Q: I have a nanobody, 118 residues long, aimed at a CMP/dCMP-type deaminase domain-containing protein from Mesangiospermae. Residues are numbered sequentially along each chain as given.
Target sequence: MSSDELEGSRDCHTFMKRAIEEAKTALERLEVPVGCVIVKDGKVIASGSNRTNETRNATRHAEMEAIDTLLLLWQKDGLSQSDVAKIFSECVLYVTCEPCIMCAAALSYVSLFQMFYERGNPNAPKPHRAVVQL
Starting nanobody: QVQLVESGGGLVQAGGSLRLSCVVSGSIDFILTMGWYRQAPGKQRELVAAIYFADVINYVDSVKGRFTISKDNAKKTVYLQMNSLKPEDTADYFCNLGATGGGYLDVWGQGTQVTVSS

This is the structural model for those sequences.
């Protein structure tokens, strides 16, 4: 195992720990304990936790919260879908639970294909090769 | 606290050039966007040019081919080179930063006036 592979594994663990911290925060707010972070160049650039109960909106999963935060920053400038896809394609999602069908569709739409998850989700679509369970 | 300081505005004849600078100070984890916006009297603020973290660059159509946005990461500075200026380019020009640094930050400078005379 190369040093690059070991460093990548350690980085994945660190970011998953931060996603778990977001999930714990959601649990403290009596939400489904799902948390995530979006990472670029070794830095967390967005985070999310489940807010379906707080917002009374079934679409407010952790992944959607994180994506929407970044999208608001970029959509105000009228970026094309291809520009948004280029930006997200360089990002990695770390999420505590495998994305459900809704979130997987949103991730595909914005081209956020690189992801790691801790636990499987029976409501998830069939996994892609770029999706890795940790 | 993150601050943006613009400079380089002024009065210029139509067809002339100006270079705007925006210096970023303060503690920042990751810059998501840096850009220039402008606001003419009585109008809404509009995008002029922005650089995104994947080196994606966006220009409003009216400035394409005339304006060039660039950055110098070592100096924490973003530039707007404005060539072939027109009276319709007259506005306050504002630097904007979208970043992380203890949360999500959407920071604006105080602006620099560009006036293009006919």
């Amino acid at each position: 195992m190369s040093s690059d592979e070991l460093e990548g594994s350690r980085d994945c663990h660190t970011f998953m720990k931060r996603a778990i911290e977001e999930a714990k925060t959601a649990l403290e707010r009596l939400e489904v304990p799902v948390g995530c972070v979006i990472v670029k160049d070794g830095k967390v650039i967005a985070s999310g936790s489940n807010r379906t109960n707080e917002t009374r909106n079934a679409t407010r999963h952790a992944e959607m919260e994180a994506i929407d935060t970044l999208l608001l920053l970029w959509q105000k400038d009228g970026l094309s879908q291809s520009d948004v896809a280029k930006i997200f394609s360089e990002c990695v999602l770390y999420v505590t639970c495998e994305p459900c069908i809704m979130c997987a569709a949103a991730l595909s739409y914005v081209s956020l294909f690189q992801m790691f998850y801790e636990r499987g989700n029976p409501n998830a679509p069939k996994p892609h090769r770029a999706v890795v369970q940790l | 606290q993150v601050q943006l300081v613009e400079s380089g505005g002024g009065l210029v004849q139509a067809g002339g050039s100006l270079r705007l600078s925006c210096v970023v100070s303060g503690s920042i984890d990751f810059i998501l966007t840096m850009g220039w916006y402008r606001q003419a009297p009585g109008k809404q603020r509009e995008l002029v040019a922005a650089i995104y973290f994947a080196d994606v660059i966006n220009y409003v159509d009216s400035v394409k081919g005339r304006f060039t946005i660039s950055k110098d990461n070592a100096k924490k500075t973003v530039y707007l080179q404005m060539n072939s200026l027109k009276p319709e380019d007259t506005a306050d020009y504002f630097c904007n930063l979208g970043a992380t640094g203890g949360g999500y930050l959407d920071v604006w400078g105080q602006g620099t006036q560009v006036t293009v005379s006919s």
What does the site look like?

A: It is a greasy patch ringed by charge. The target offers I45, L70, L73, W74, L79 and I87, with K40, K43, K76, D77, D83, K86 and E90 around them. No binding data exist here: structures and effects alike come out of a prediction model. In the modelled starting complex, the binder's F30 and L32 (CDR1) and Y52 and F53 (CDR2) cover the greasy part, while Y37, Y52 and N58 hydrogen-bond to D77, and N96 and D106 (CDR3) hold K76.

Q: Take I28V with T33N, both in CDR1. Does the pair favour binding or disfavour it?

A: Disfavours it, strongly, by the prediction. In the parent, I28 has no lasting contact with the target and T33 only grazes the target's W74. The variant gives no reliable pose, so any reason is tentative: asparagine is bulkier and more polar than threonine, which may suit the space beside a tryptophan poorly. The swaps aren't separated. The parent stays.

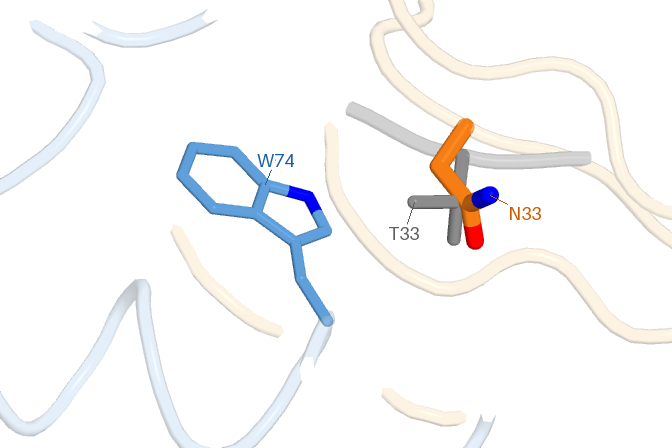
T33N beside the target's W74, with the old side chain gray, the new one orange and the target blue, the variant laid onto the earlier design's pose. These views use one predicted model apiece and draw its polar contacts as dashes; the text goes by what most predictions agree on, which may be fewer bonds.

Q: Next, N58K in CDR2 plus Y104W in CDR3. Is that variant predicted to be the better binder?

A: No, predicted much worse. The side chain of N58 hydrogen-bonds to the backbone of the target's D77 and rests against L79; Y104 touches T69. Neither replacement is placed reliably. Lysine is longer than asparagine and charged, so it may not fill the same role, but the pair leaves the blame unassigned. The parent is unchanged.

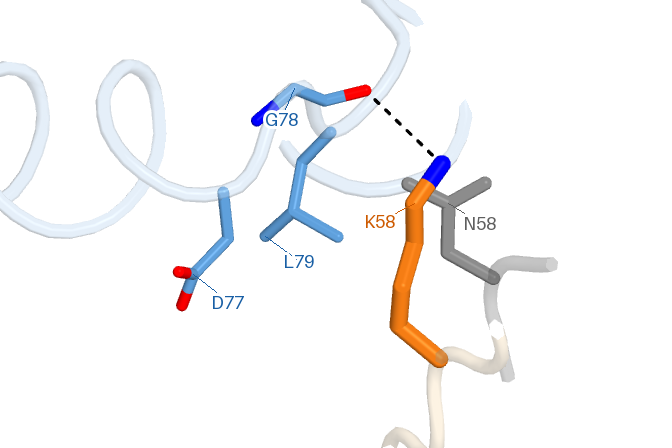
N58K, shown with the target's D77, G78 and L79.

Q: True or false: G103T, in CDR3, would cost the binder some of its binding to the target.

A: True, and the predicted loss is large. G103 has no steady contact with the target, so no lost contact explains this. Glycine is the most flexible residue, and a threonine there may restrict the loop; that is only an inference, as the variant's pose is unreliable. The parent carries on as it was.

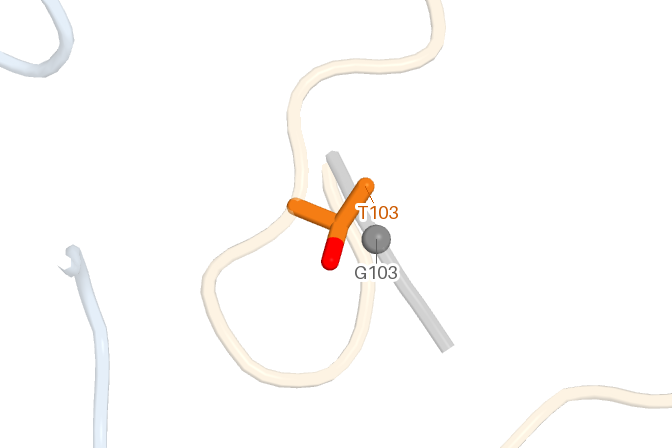
G103T, with no target residue close enough to be drawn.

Q: Is A99S, also in CDR3, something I'd regret ordering, binding-wise?

A: Probably; predicted binding gets much worse. A99 doesn't touch the target steadily either, and the variant has no trustworthy pose. The swap only adds a hydroxyl, and the contacts don't say why that should matter so much. The parent is kept.

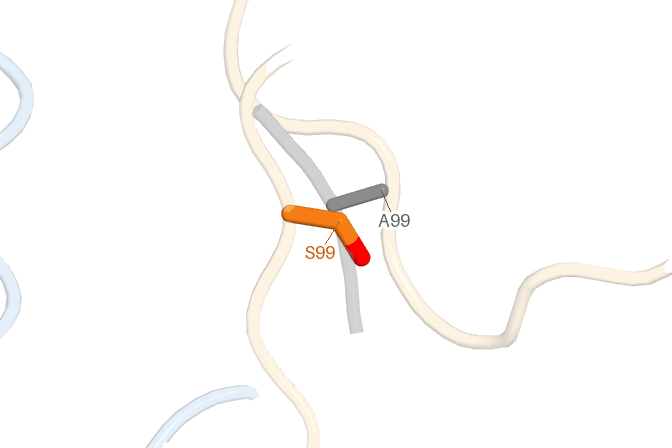
A99S laid onto the earlier design's pose, with no target residue close enough to be drawn.

Q: Is the F30I variant, in CDR1, predicted to strengthen or weaken binding?

A: Predicted to weaken it, by a wide margin. F30 lies over the target's K40, K43 and I45. Isoleucine is still greasy but smaller and not aromatic, so it probably covers less of the two lysines and I45. Its own pose is too uncertain to confirm that. F30 remains in the parent.

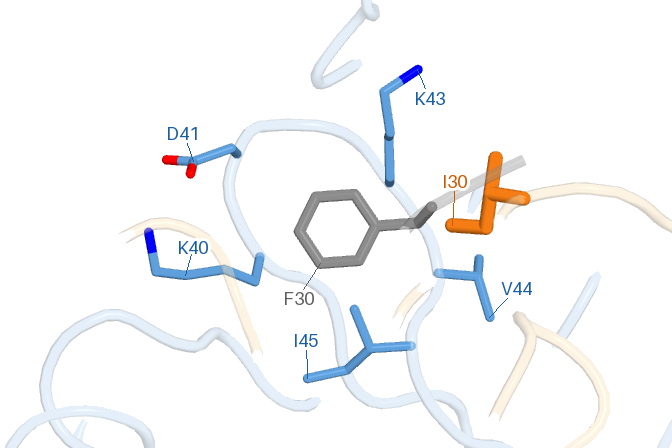
F30I, shown with the target's K40, D41, K43, V44 and I45.

Q: I'm deciding whether to order F30W together with N58Y. Does that variant bind better or worse than the parent?

A: Worse, with a large predicted drop. F30 covers K40, K43 and I45, and N58 makes its side-chain hydrogen bond to the backbone of D77. Both replacements are bigger aromatics, and may be too large for the space available, though the pose is unreliable and the two swaps can't be told apart. Neither is carried forward.

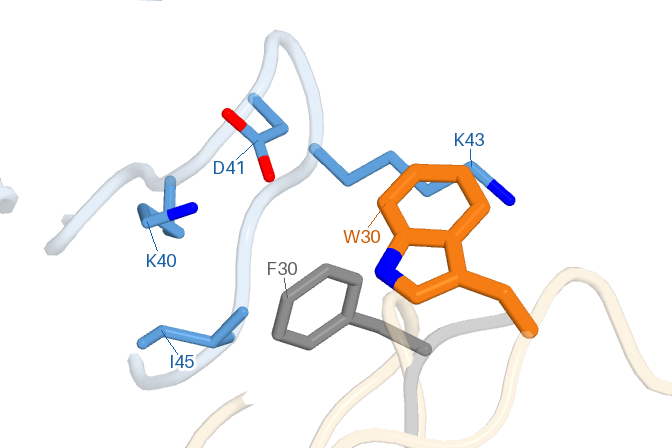
F30W laid onto the earlier design's pose, with the target's K40, D41, K43 and I45.

Q: Back to position 33, now with T33L alone. Does it favour binding or disfavour it?

A: Disfavours it, heavily, in the model's ranking. T33 merely brushes W74. Leucine might look like a good partner for a tryptophan, yet no dependable pose comes out; its extra bulk may be the trouble. T33 stays for now.

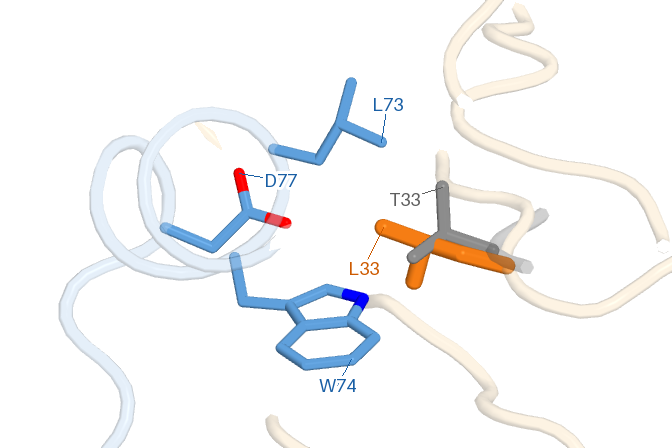
T33L laid onto the earlier design's pose, with the target's L73, W74 and D77.

Q: Is the Y52N variant, in CDR2, predicted to be the better binder here?

A: No, predicted far worse. Y52 does two jobs in the parent: it lies against W74, D77, L79 and I87, and it hydrogen-bonds to D77. Asparagine is polar but small and has no ring, so it likely gives up most of the greasy contact. Its pose isn't settled enough to check. Y52 is kept.

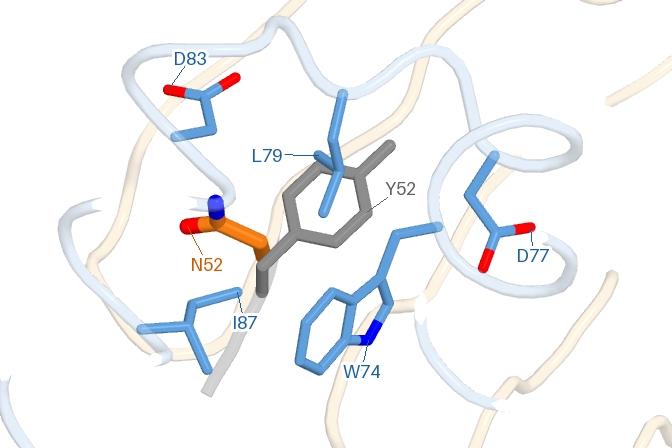
Y52N, shown with the target's W74, D77, L79, D83 and I87.

Q: True or false: T33S would cost the binder some of its binding to the target.

A: False; it gains binding, and the predicted gain is large. T33 only skims W74, whereas S33 both hydrogen-bonds to W74 and sits against it. Serine keeps the hydroxyl and drops a methyl, which plausibly lets it fit closer. Elsewhere Y37 and W108 now touch K76 and D106 touches L73, while A54 lets go of I87. This variant is the new parent.

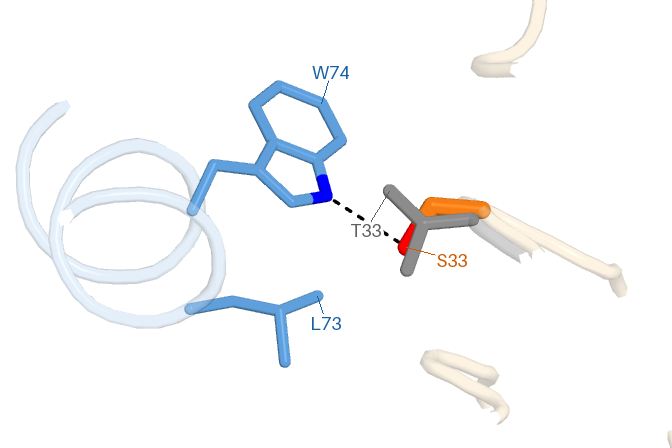
T33S, shown with the target's L73 and W74.

Q: On that parent, would I regret ordering L32F in CDR1 with L105G in CDR3?

A: Probably; predicted binding gets much worse. L32 nestles among the target's I45, L70 and L73, while L105 has no steady contact. Phenylalanine is greasy too, but larger and flat, and may not fit where leucine does. With no firm pose and two swaps at once, L105G could equally be at fault. The S33 parent stands.

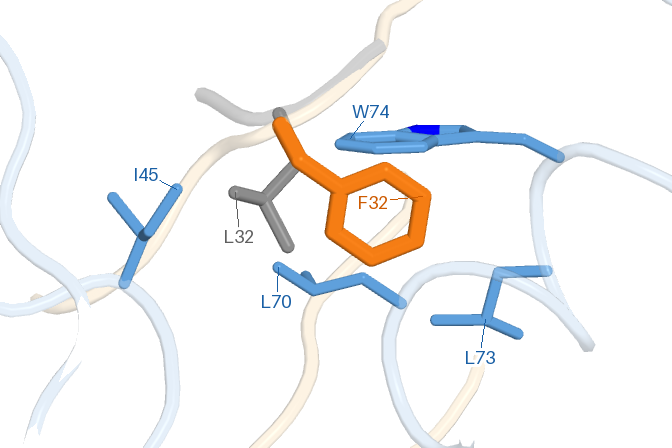
L32F, shown with the target's I45, L70, L73 and W74.

Q: Is D29E with Y52F predicted to strengthen or weaken binding to the target?

A: Predicted to weaken it, severely. D29 forms a salt bridge with the target's K43, and Y52 hydrogen-bonds to D77 while covering its greasy neighbours. Glutamate keeps the charge, but phenylalanine has no hydroxyl, so the bond to D77 is likely lost. The pose is unreliable, and the pair doesn't show which swap hurts more. Both originals stay.

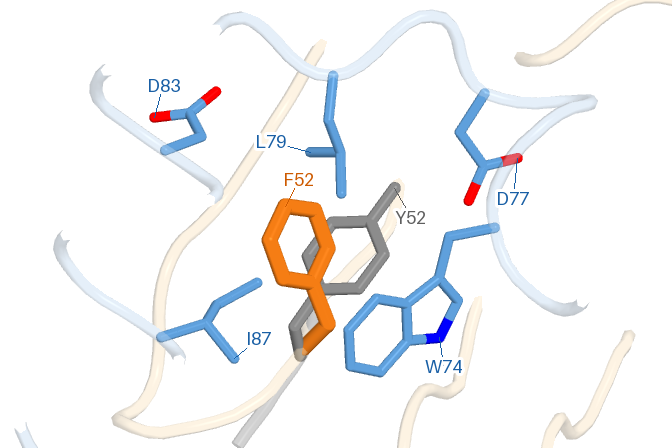
Y52F laid onto the earlier design's pose, with the target's W74, D77, L79, D83 and I87.

Q: I'm deciding whether to order A54V, in CDR2. Better or worse than the parent?

A: Worse; the predicted drop is large. A54 hydrogen-bonds through its own backbone to the target's K86 and touches E90. V54 reaches I87 as well as E90, but the bond to K86 is gone. The bulkier side chain may disturb that backbone contact, and the extra greasy touch doesn't make up for it. A54 is retained.

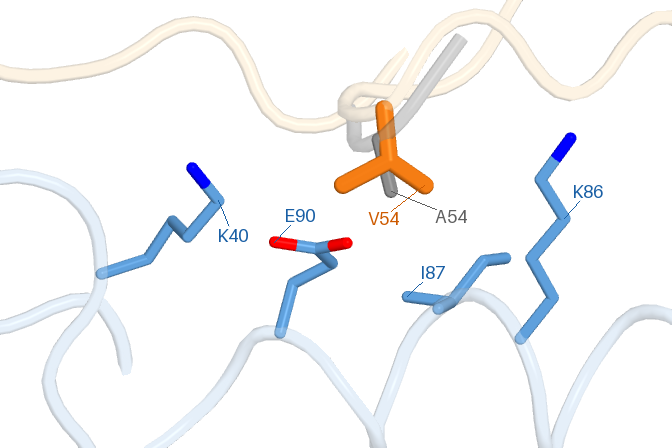
A54V, shown with the target's K40, K86, I87 and E90.

Q: G103T again, this time on the S33 parent. Does it favour binding or disfavour it?

A: Disfavours it, again strongly, in the prediction. Residue 103 still makes no steady contact of its own, but the losses show up in CDR1: D29 loses its salt bridge with K43, and S33 loses both its hydrogen bond and its packing with W74. The effect seems indirect, and the contacts don't reveal how it travels. G103 stays.

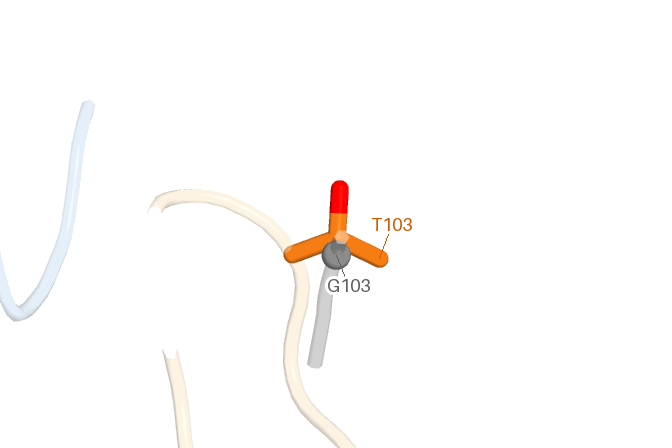
G103T on the newer parent, with no target residue close enough to be drawn.

Q: Is the variant with D29L and N96S predicted to be the better binder?

A: No, predicted much worse. D29 pairs with K43 and N96 hydrogen-bonds to K76, so both face target lysines. Leucine has no charge to offer K43, and the shorter serine may not reach K76. The pose is uncertain, and the shares of blame are unknown. The parent is unchanged.

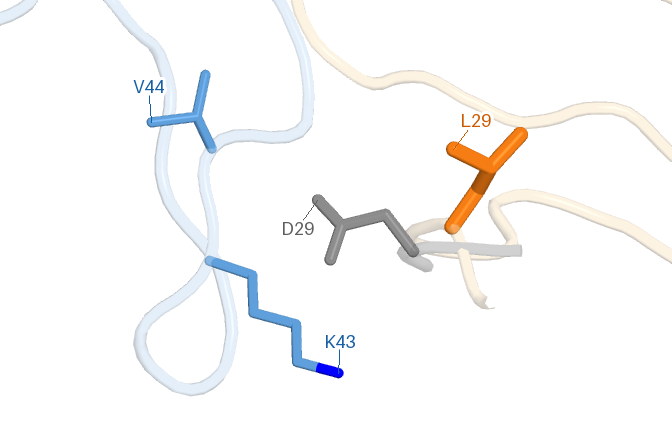
D29L, shown with the target's K43 and V44.

Q: True or false: G98L plus G103T, both in CDR3, would cost the binder some of its binding.

A: False; it gains binding, a plain predicted improvement. G98 hardly meets L73, while L98 settles against it, greasy side chain to greasy side chain. T103 still touches nothing steadily, and L32 and D106 give up their contacts with L73. Since G103T alone does badly on this same parent, G98L probably makes the difference, though it isn't tested alone. Both swaps go into the new parent.

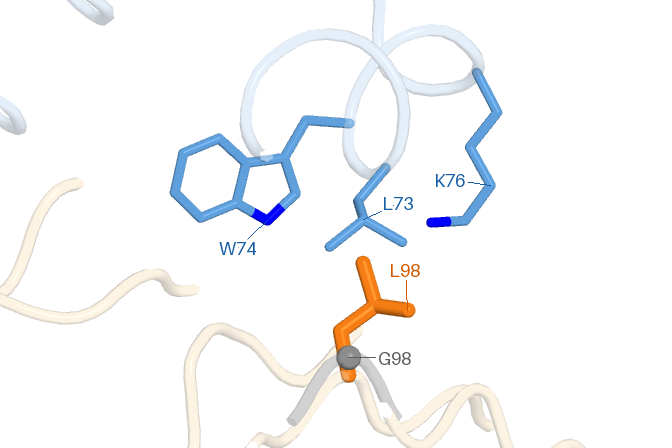
G98L, shown with the target's L73, W74 and K76.

Q: From there, is L98E with A99S something I'd regret ordering?

A: Probably; predicted binding gets worse, though not drastically. E98 gains a hydrogen bond to W74 and a salt bridge with K76, but leaves L73. Meanwhile S33 loses its hold on W74 and N96 its hydrogen bond to K76. The new polar contacts seem to replace existing ones rather than add to them. S99 touches nothing steadily, and its share is unclear. The parent keeps L98 and A99.

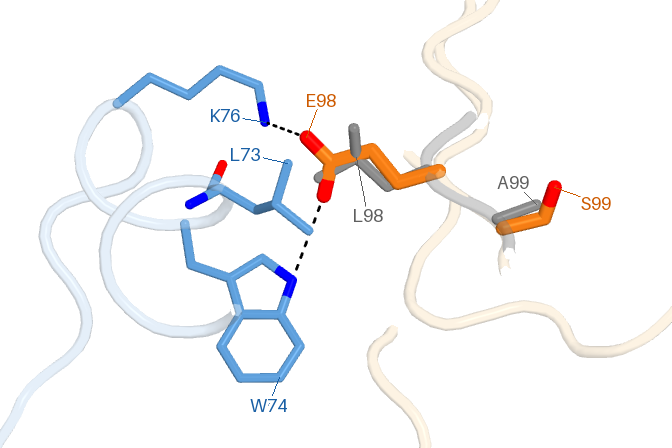
L98E and A99S, shown with the target's L73, W74 and K76.

Q: So which design comes out on top?

A: The parent carrying T33S, G98L and G103T, predicted to be far better than the start, with a confident modelled interface.
Final nanobody: QVQLVESGGGLVQAGGSLRLSCVVSGSIDFILSMGWYRQAPGKQRELVAAIYFADVINYVDSVKGRFTISKDNAKKTVYLQMNSLKPEDTADYFCNLLATGGTYLDVWGQGTQVTVSS

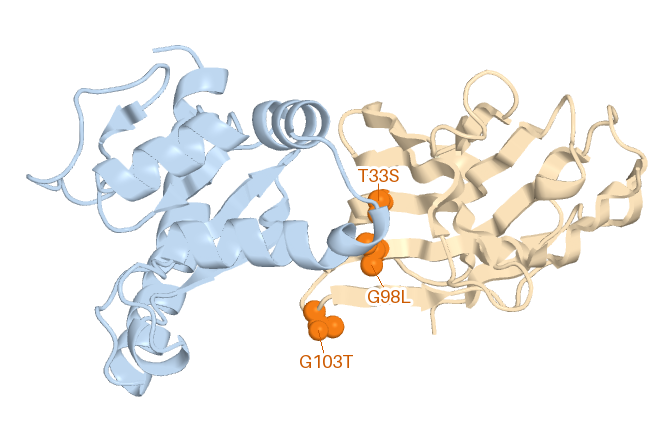
The whole final complex, target pale blue and binder pale orange, with the side chains that differ from the start as orange spheres.

Q: What does this target want from a binder?

A: The predictions favour an aromatic, specifically phenylalanine, at 30 over K40, K43 and I45, and tyrosine at 52, where ring and hydroxyl both have work to do against W74, L79, I87 and D77. At 33 they favour a small hydroxyl side chain beside W74: serine beats threonine, and leucine fails. At 98, a greasy leucine against L73 looks better than glycine or glutamate, though each comparison includes a second swap.

Keep 54 small, since valine alone does badly. Holding on to D29 for K43, N96 for K76, L32 for the greasy patch and N58 for D77 looks prudent, but those positions are only changed in pairs. Be wary of CDR3 residues that touch nothing: A99S alone is predicted to hurt, and G103T hurts alone yet is tolerated alongside G98L. Above all, a new contact isn't a gain if it costs the ones already there.